# Antibody designs against connector enhancer of kinase suppressor of ras 3-like

The target is the camelid protein connector enhancer of kinase suppressor of ras 3-like, possibly a single domain of it: MAQSFRLFQGDPTVTSSPTEVRAWIEELDYSFLVYGEKFERAEINGEKLHDITRQKLNELGIIRTDHQDIILKAVANIYKKNKVEQQAMQREDQCVRISK

The starting antibody Fv, with its heavy (HC) and light (LC) chains each numbered sequentially: VH: DVQLQESGPSLVKPSQTLSLTCSVTGDSIYNLRISWIRKFPGNRLEYMGYVNFLDKTNYNPSLKSRISITRDTSKNQYYLDLNSVTTEDTATYYCANIFSSYWGQGTLVTVSA VL: DIVLTQSPATLSVTPGNSVSLSCRASQSVGDYLHWYQQKSHESPRLLIKYGSLLESGIPSRFSGSGSGTDFTLSINSVETEDFGMYFCQQRRSEPPTFGGGTKLEIK

Here is the predicted structure of the unmutated complex.
Amino acid sequence: MAQSFRLFQGDPTVTSSPTEVRAWIEELDYSFLVYGEKFERAEINGEKLHDITRQKLNELGIIRTDHQDIILKAVANIYKKNKVEQQAMQREDQCVRISK
Amino acid sequence: DVQLQESGPSLVKPSQTLSLTCSVTGDSIYNLRISWIRKFPGNRLEYMGYVNFLDKTNYNPSLKSRISITRDTSKNQYYLDLNSVTTEDTATYYCANIFSSYWGQGTLVTVSA
Amino acid sequence: DIVLTQSPATLSVTPGNSVSLSCRASQSVGDYLHWYQQKSHESPRLLIKYGSLLESGIPSRFSGSGSGTDFTLSINSVETEDFGMYFCQQRRSEPPTFGGGTKLEIK
Repeated sequence: MAQSFRLFQGDPTVTSSPTEVRAWIEELDYSFLVYGEKFERAEINGEKLHDITRQKLNELGIIRTDHQDIILKAVANIYKKNKVEQQAMQREDQCVRISK
Repeated sequence: DVQLQESGPSLVKPSQTLSLTCSVTGDSIYNLRISWIRKFPGNRLEYMGYVNFLDKTNYNPSLKSRISITRDTSKNQYYLDLNSVTTEDTATYYCANIFSSYWGQGTLVTVSA
Repeated sequence: DIVLTQSPATLSVTPGNSVSLSCRASQSVGDYLHWYQQKSHESPRLLIKYGSLLESGIPSRFSGSGSGTDFTLSINSVETEDFGMYFCQQRRSEPPTFGGGTKLEIK
């Protein structure tokens, strides 16, 4: 329902724009505000974020390993969320198929 | 979608600790940062602080001596404790992802003898 | 703390007319200025981020402009659903701060 739709500023998807990724990285922690423009200027969209590596973070100028670890863990959490949702959808499909 | 709901007492006496709970329901939320914001009579909004998915906190310096924000990930609950309240702490309290549309409905807390 | 001064405090408008709301920062916030709407009995809702970027699901009659210290929220052809409070917020410097708000009310 359009009127009941809540705007979600949570985890990026593969279709998220570079600006949405910027907002996400800045929201992880206040000390990451300086990284927001780096991600946006490099046009890191949701697809590139999901494949991001420590090497890419170094290339972006994000060289503190503790910050890299936080970013990589946050990206890994996105994968974990997506996998759980996909498995729940597969179980529902199996239940429907069996009951028919 | 994610829903946030504040709960706690609506009346607190001066000098006591104000304790509120933010309950988070809906989709899995692995990277969530929850902030507390309050709205005073007269519509002034004040950022209070946050706790993030790594249990790192950040507090408004004006409140740093009195505030504690914590969470319980097993219950998906986030807690605000504000010590030594006065009548000036009367406000509507919100939990939110401060940059997003994830705001609770707010709870009015009155500090009165 | 960065002080955000919103003007006017109250703006009375007949539906169909256009309005502009001002937010001035005590020092530059770059593009880290965001606008929220709070209707009666509702929680705040993000309208504009980074000074000018319309949030998904927000009607195109809303727009934002400005950078640095002077920012404007514009509503083209105000509708009855638009009445309420409007707040600007800066996230450039710790702590984040809000403006005092502008009340948009029916004339």

All the structures and outcomes described here are a model's predictions, and none comes from an experiment.

## The heavy-chain loops and the target's 22–33 stretch

The first design, HC p.Gly26Glu + HC p.Leu32Arg, is predicted to be neutral. HC Glu26, like the glycine, makes no lasting contact, while HC Arg32 reaches target Phe8, which the leucine did not. The antibody shifts, and HC Tyr30, Phe53 and Leu54 lose packing on target Lys80, Ala74 and Lys73, respectively. Gain and loss may cancel, and the starting antibody remains the current lead.

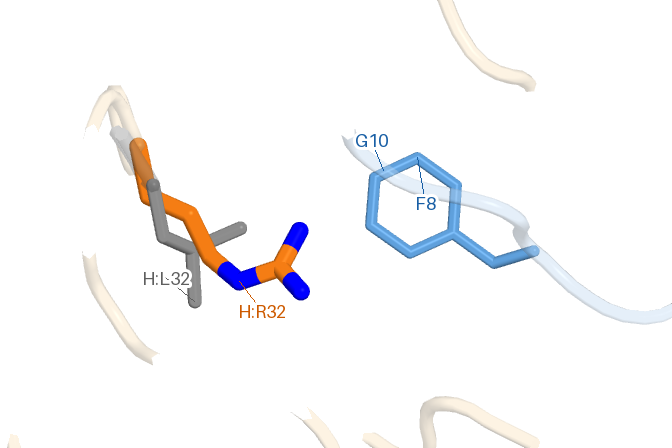
HC p.Leu32Arg near target Phe8 and Gly10, with the old side chain gray, the new one orange and target residues blue. Only one of the repeated predictions is pictured each time, with dashes for its possible hydrogen bonds; the description keeps to bonds found in a majority of the models.

HC p.Phe99His + LC p.Tyr32Lys underperforms the current lead in silico. HC residue 99 moves its packing from target Ala23 to Glu27. LC Tyr32 had hydrogen-bonded to target Arg22 and Glu26 and rested against Glu26 and Leu33. Lysine forms a salt bridge with Glu26, but gives up the packing and puts positive charge beside Arg22, probably a poor trade on a patch carrying both charges.

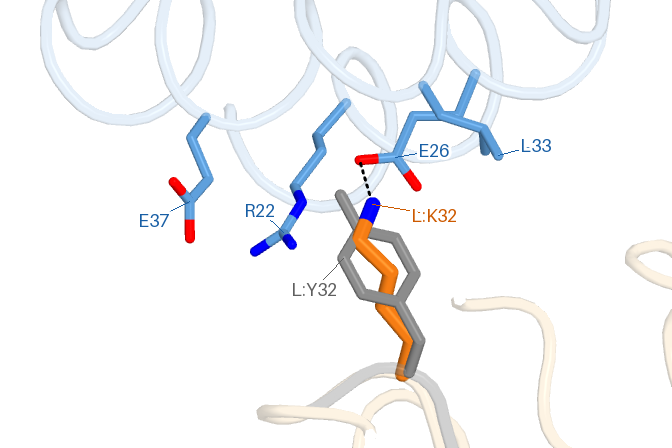
LC p.Tyr32Lys with target Arg22, Glu26, Leu33 and Glu37.

HC p.Tyr30Phe + LC p.Tyr50Arg is predicted to diminish binding sharply. The model finds no reliable placement, so only the old contacts can be read. HC Tyr30 lay against target Asn77, Lys80 and Lys81, while LC Tyr50 covered target Thr19, Arg22 and Glu26 and hydrogen-bonded to Glu26. The light-chain swap seems the more disruptive, since it removes a ring and could repel target Arg22.

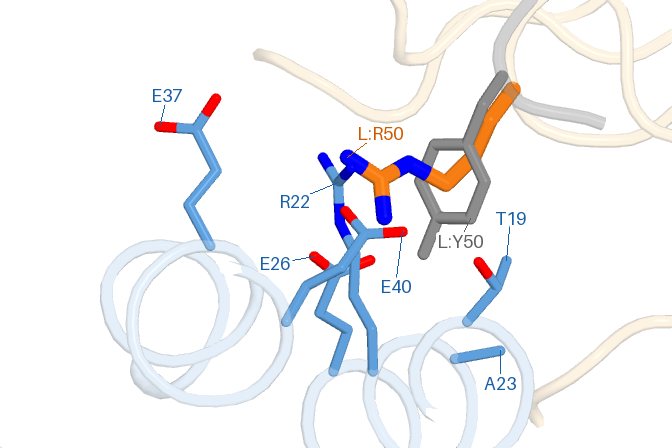
LC p.Tyr50Arg laid onto the earlier design's pose, with target Thr19, Arg22, Glu26 and Glu37.

By the score, HC p.Tyr50Glu + LC p.Leu53Ile is inferior. HC Tyr50 had hydrogen-bonded to target Asp29 and the backbone of target Tyr30, and packed against that tyrosine. Glutamate only grazes it and cannot donate those hydrogen bonds when charged. LC Ile53 keeps the leucine's contact with target Thr19, so the heavy-chain swap is the likelier cause.

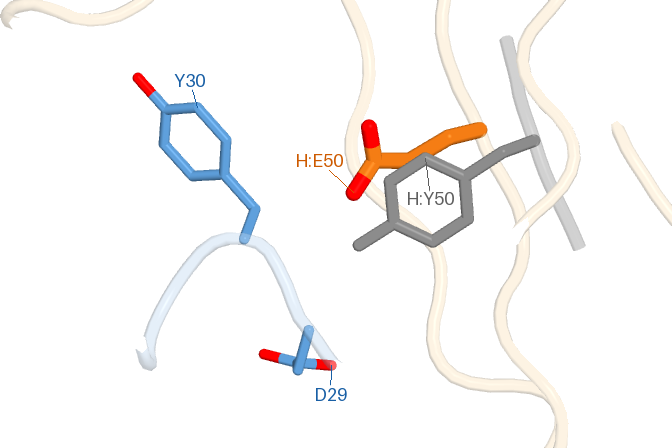
HC p.Tyr50Glu with target Asp29 and Tyr30.

LC p.Tyr50Gln + LC p.Ser56His is predicted to be strongly deleterious. No dependable complex emerges. LC Ser56 had no steady contact to lose, which again points toward LC Tyr50. Glutamine can form hydrogen bonds, but probably cannot replace a broad ring lying across the target helix.

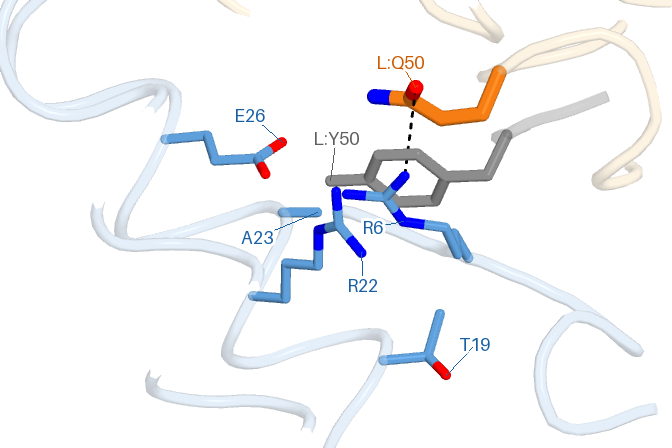
LC p.Tyr50Gln with target Thr19, Arg22, Ala23 and Glu26.

HC p.Asn31Gln + LC p.Tyr32Phe underperforms badly in silico. The docking becomes uncertain, although both swaps look conservative. HC Asn31 had hydrogen-bonded to target Asp11, Asn77 and the Ala74 backbone, and an extra methylene could misplace its amide. LC Phe32 lacks the hydroxyl that bonded to target Arg22 and Glu26. Either change could be responsible.

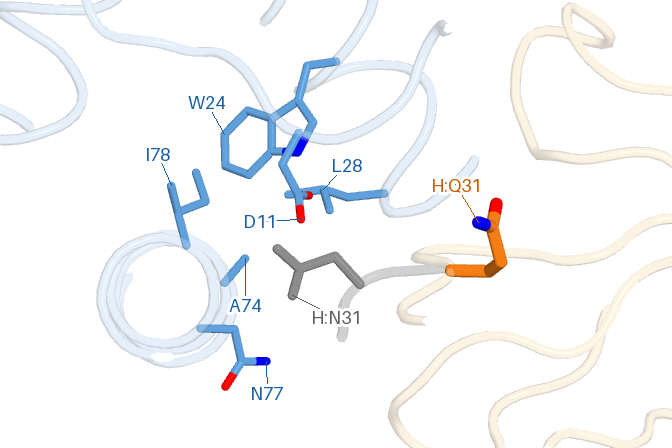
HC p.Asn31Gln laid onto the earlier design's pose, with target Asp11, Ala74 and Asn77.

With HC p.Arg33Glu + HC p.Ser101Thr, the design is far inferior by the score. The model cannot settle on a binding mode. HC Arg33 had held target Glu27 through a salt bridge, packing and a hydrogen bond to its backbone, whereas HC Ser101 had no lasting partner. Reversing the charge at HC 33 likely turns attraction into repulsion.

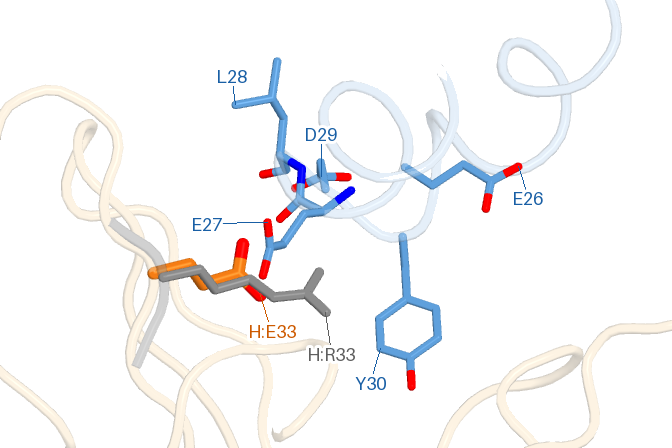
HC p.Arg33Glu with target Glu26, Glu27, Leu28 and Asp29.

## CDR-H1, CDR-H3 and CDR-L1

HC p.Asn31Trp + HC p.Leu32Arg is predicted to boost binding, and becomes the current lead. HC Trp31 exchanges the asparagine's hydrogen bonds for broad packing on target Lys73, Ala74 and Asn77. The antibody moves, and the previously idle HC 32 now forms a salt bridge with target Asp11, though it also nears Lys81. HC Asp27 pairs with that lysine, while HC Tyr30 leaves the target helix. Arginine brought no gain alongside HC Glu26, so its value may depend on the neighboring tryptophan.

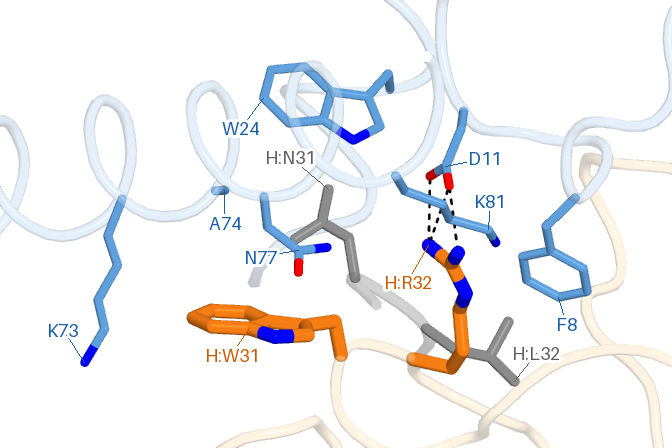
HC p.Asn31Trp + HC p.Leu32Arg with target Phe8, Asp11, Lys73, Ala74, Asn77 and Lys81.

HC p.Ile98Tyr + LC p.Tyr32His + LC p.Pro95Asn outperforms that design in silico and replaces it as the current lead. HC Tyr98 lies against target Glu26 and Glu27, where isoleucine made no steady contact. LC His32 keeps the bond to target Arg22 and the packing on Leu33, but bonds to Glu37 instead of Glu26. LC 95 stays out of contact. Target Glu27 also changes partners, gaining a salt bridge to HC Arg32 and losing those to HC Arg33 and LC Arg91. The two new rings plausibly complement each other, though no swap is tested alone.

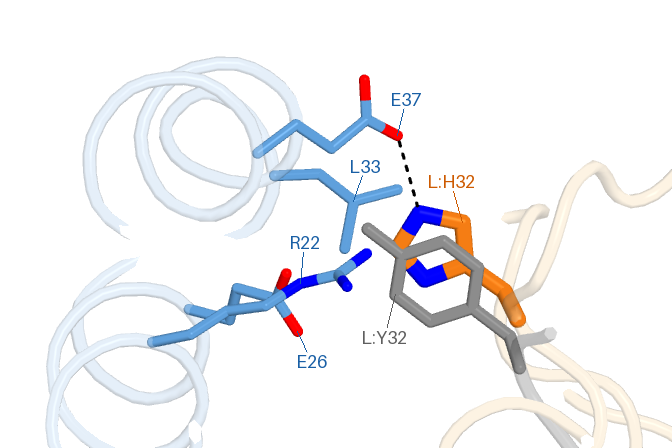
LC p.Tyr32His with target Arg22, Glu26, Leu33 and Glu37.

HC p.Asp27Tyr + LC p.Asp31Tyr is predicted to diminish binding greatly. In the current lead, HC Asp27 touches target Phe8 and bonds to its backbone, while LC Asp31 forms a salt bridge with target Arg22. Neither tyrosine finds a lasting partner, and the antibody is displaced. These sites appear to suit short acidic side chains, even though LC Asp31 also sits near target Glu40.

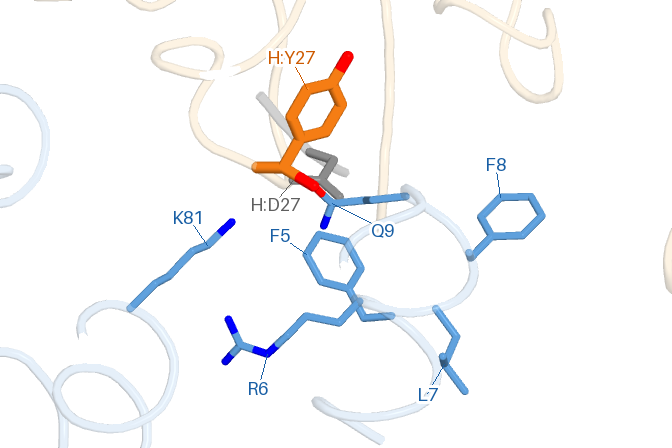
HC p.Asp27Tyr with target Leu7, Phe8, Gln9 and Lys81.

HC p.Arg33Asn + LC p.His32Tyr proves inferior by the score. HC Asn33 bonds to the backbone of target Glu27 and Leu28, but lacks the arginine's packing on Glu27. LC Tyr32 recovers its original contacts, including target Glu26, and lets go of Glu37. As the complex shifts, HC Tyr98 loses target Glu26 and HC Arg32 loses its salt bridge to Glu27. The two tyrosines may compete for Glu26.

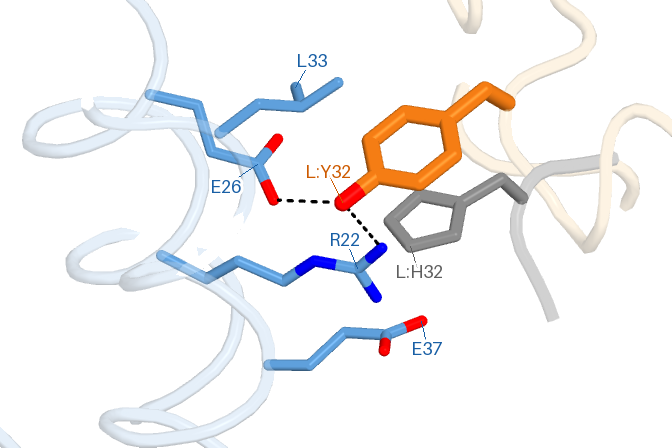
LC p.His32Tyr with target Arg22, Glu26, Leu33 and Glu37.

The prediction for HC p.Asp27Glu + LC p.Ser93Ala is neutral, and the current lead stays. The longer HC Glu27 loses the contacts with target Phe8 and approaches the similarly charged Asp11. LC Ala93 brushes target Tyr30 just as serine did. The contacts do not explain why the heavy-chain losses cost so little.

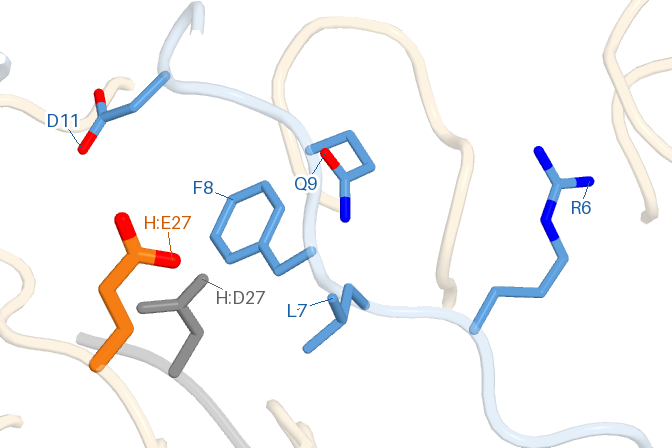
HC p.Asp27Glu with target Phe8, Gln9 and Asp11.

HC p.Ser28Tyr + HC p.Arg32Met + LC p.Ser93Arg falls far below the current lead in silico. HC Arg32 had packed against target Phe8 and formed salt bridges with Asp11 and Glu27, whereas methionine merely skims Glu27. HC Tyr28 and LC Arg93 make only glancing contact with target Phe8 and Leu33, respectively. The antibody repositions, gaining some packing but losing HC Tyr98's contact with target Glu26 and LC His32's bond to Glu37. Removing the charge between the two target acids is a likely contributor.

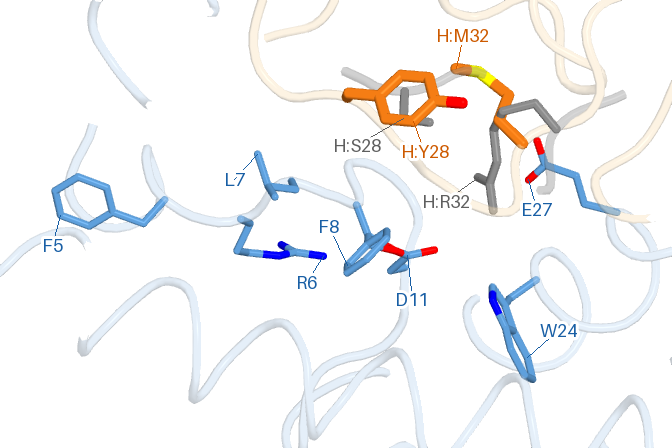
HC p.Arg32Met + HC p.Ser28Tyr with target Phe8, Asp11, Trp24 and Glu27.

## The second loops and their neighbors

HC p.Asn52Leu + LC p.His32Asp is predicted to be severely deleterious. The model offers no trustworthy arrangement. Leucine cannot reproduce HC Asn52's hydrogen bond to target Asp29. LC Asp32 might attract target Arg22, but it removes the ring on Leu33 and brings negative charge toward Glu26 and Glu37. Both swaps are plausible causes.

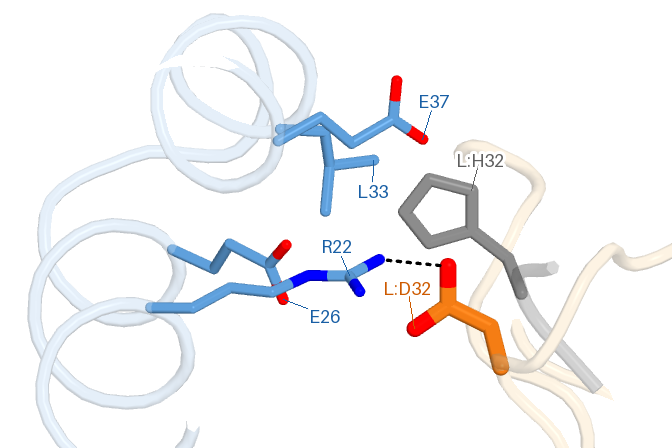
LC p.His32Asp with target Arg22, Glu26, Leu33 and Glu37.

HC p.Phe99Leu + LC p.Leu53Thr is superior by the score and becomes the current lead. HC Leu99 has only slight contact with target Ala23, where phenylalanine had packed, and LC Thr53 preserves the contact with target Thr19. The gains appear elsewhere: HC Tyr98 now covers target Ala23 and hydrogen-bonds to Glu26, while HC Asn52 switches from target Asp29 to the Leu28 backbone. A smaller HC 99 may let its neighbor settle, although the two swaps cannot be separated.

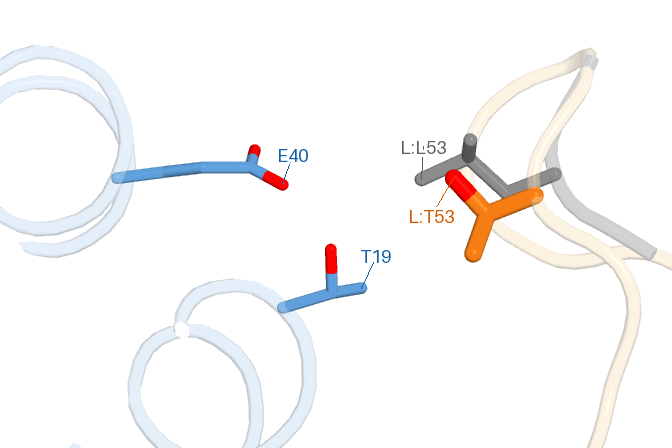
LC p.Leu53Thr with target Thr19 and Glu40.

HC p.Gly26Glu + HC p.Tyr30Phe + HC p.Ser101Thr performs on a par with the current lead in silico and is not kept. HC 26 and 30 lack steady contacts before and after, and HC 101 loses only a faint touch on target Gln9. This tolerance supports blaming LC p.Tyr50Arg and HC p.Arg33Glu for the earlier drops, with the caveat that HC Tyr30 still touched the target then.

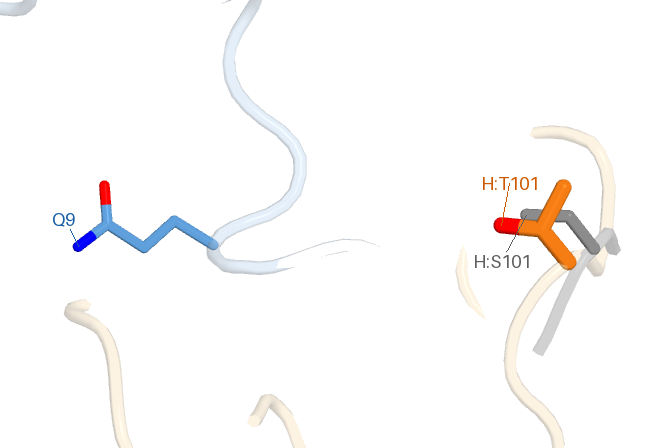
HC p.Ser101Thr with target Gln9.

## The whole interface

The best design carries HC p.Asn31Trp + HC p.Leu32Arg + HC p.Ile98Tyr + HC p.Phe99Leu + LC p.Tyr32His + LC p.Leu53Thr + LC p.Pro95Asn. It far outperforms the starting antibody in silico, and its interface is modelled with confidence.

Its sequence is: VH: DVQLQESGPSLVKPSQTLSLTCSVTGDSIYWRRISWIRKFPGNRLEYMGYVNFLDKTNYNPSLKSRISITRDTSKNQYYLDLNSVTTEDTATYYCANYLSSYWGQGTLVTVSA VL: DIVLTQSPATLSVTPGNSVSLSCRASQSVGDHLHWYQQKSHESPRLLIKYGSTLESGIPSRFSGSGSGTDFTLSINSVETEDFGMYFCQQRRSENPTFGGGTKLEIK

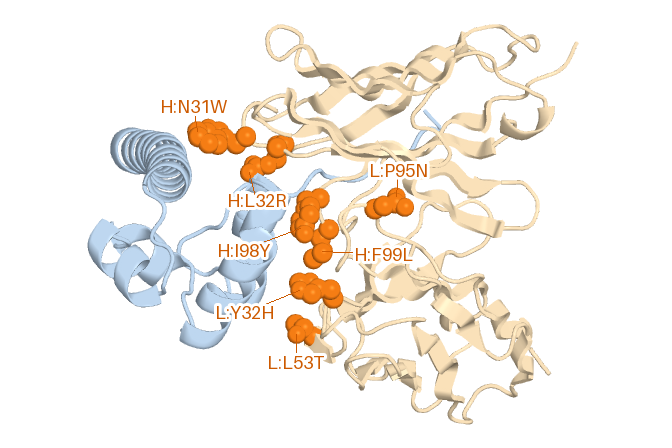
The final complex, with the target pale blue, the antibody pale orange and side chains that differ from the start as orange spheres.

The predictions favor an interface centered on target Glu26 and Glu27. Arginine suits HC 32, where it links target Asp11 and Glu27, and HC 33, where it packs against Glu27 and bonds to the target backbone. Tyrosines at HC 98 and LC 50 each supply a ring and a hydrogen bond to target Glu26. Beside them, the model prefers the smaller HC Leu99 and LC Thr53 as a pair.

Around that center, the predictions favor a large aromatic at HC 31 against target Lys73, Ala74 and Asn77, and a compact polar ring at LC 32 between target Arg22 and Glu37. The best design also retains acids at LC 31 and HC 27, facing target Arg22 and Lys81, along with HC Asn52 and Lys56 at target Leu28 and Asp29.

The predictions disfavor removing either chain's Tyr50, taking the positive charge from HC 32 or 33, placing a fully charged residue at LC 32, and replacing the flanking aspartates with bulky rings. Because every design combines swaps, these preferences for individual positions remain inferences.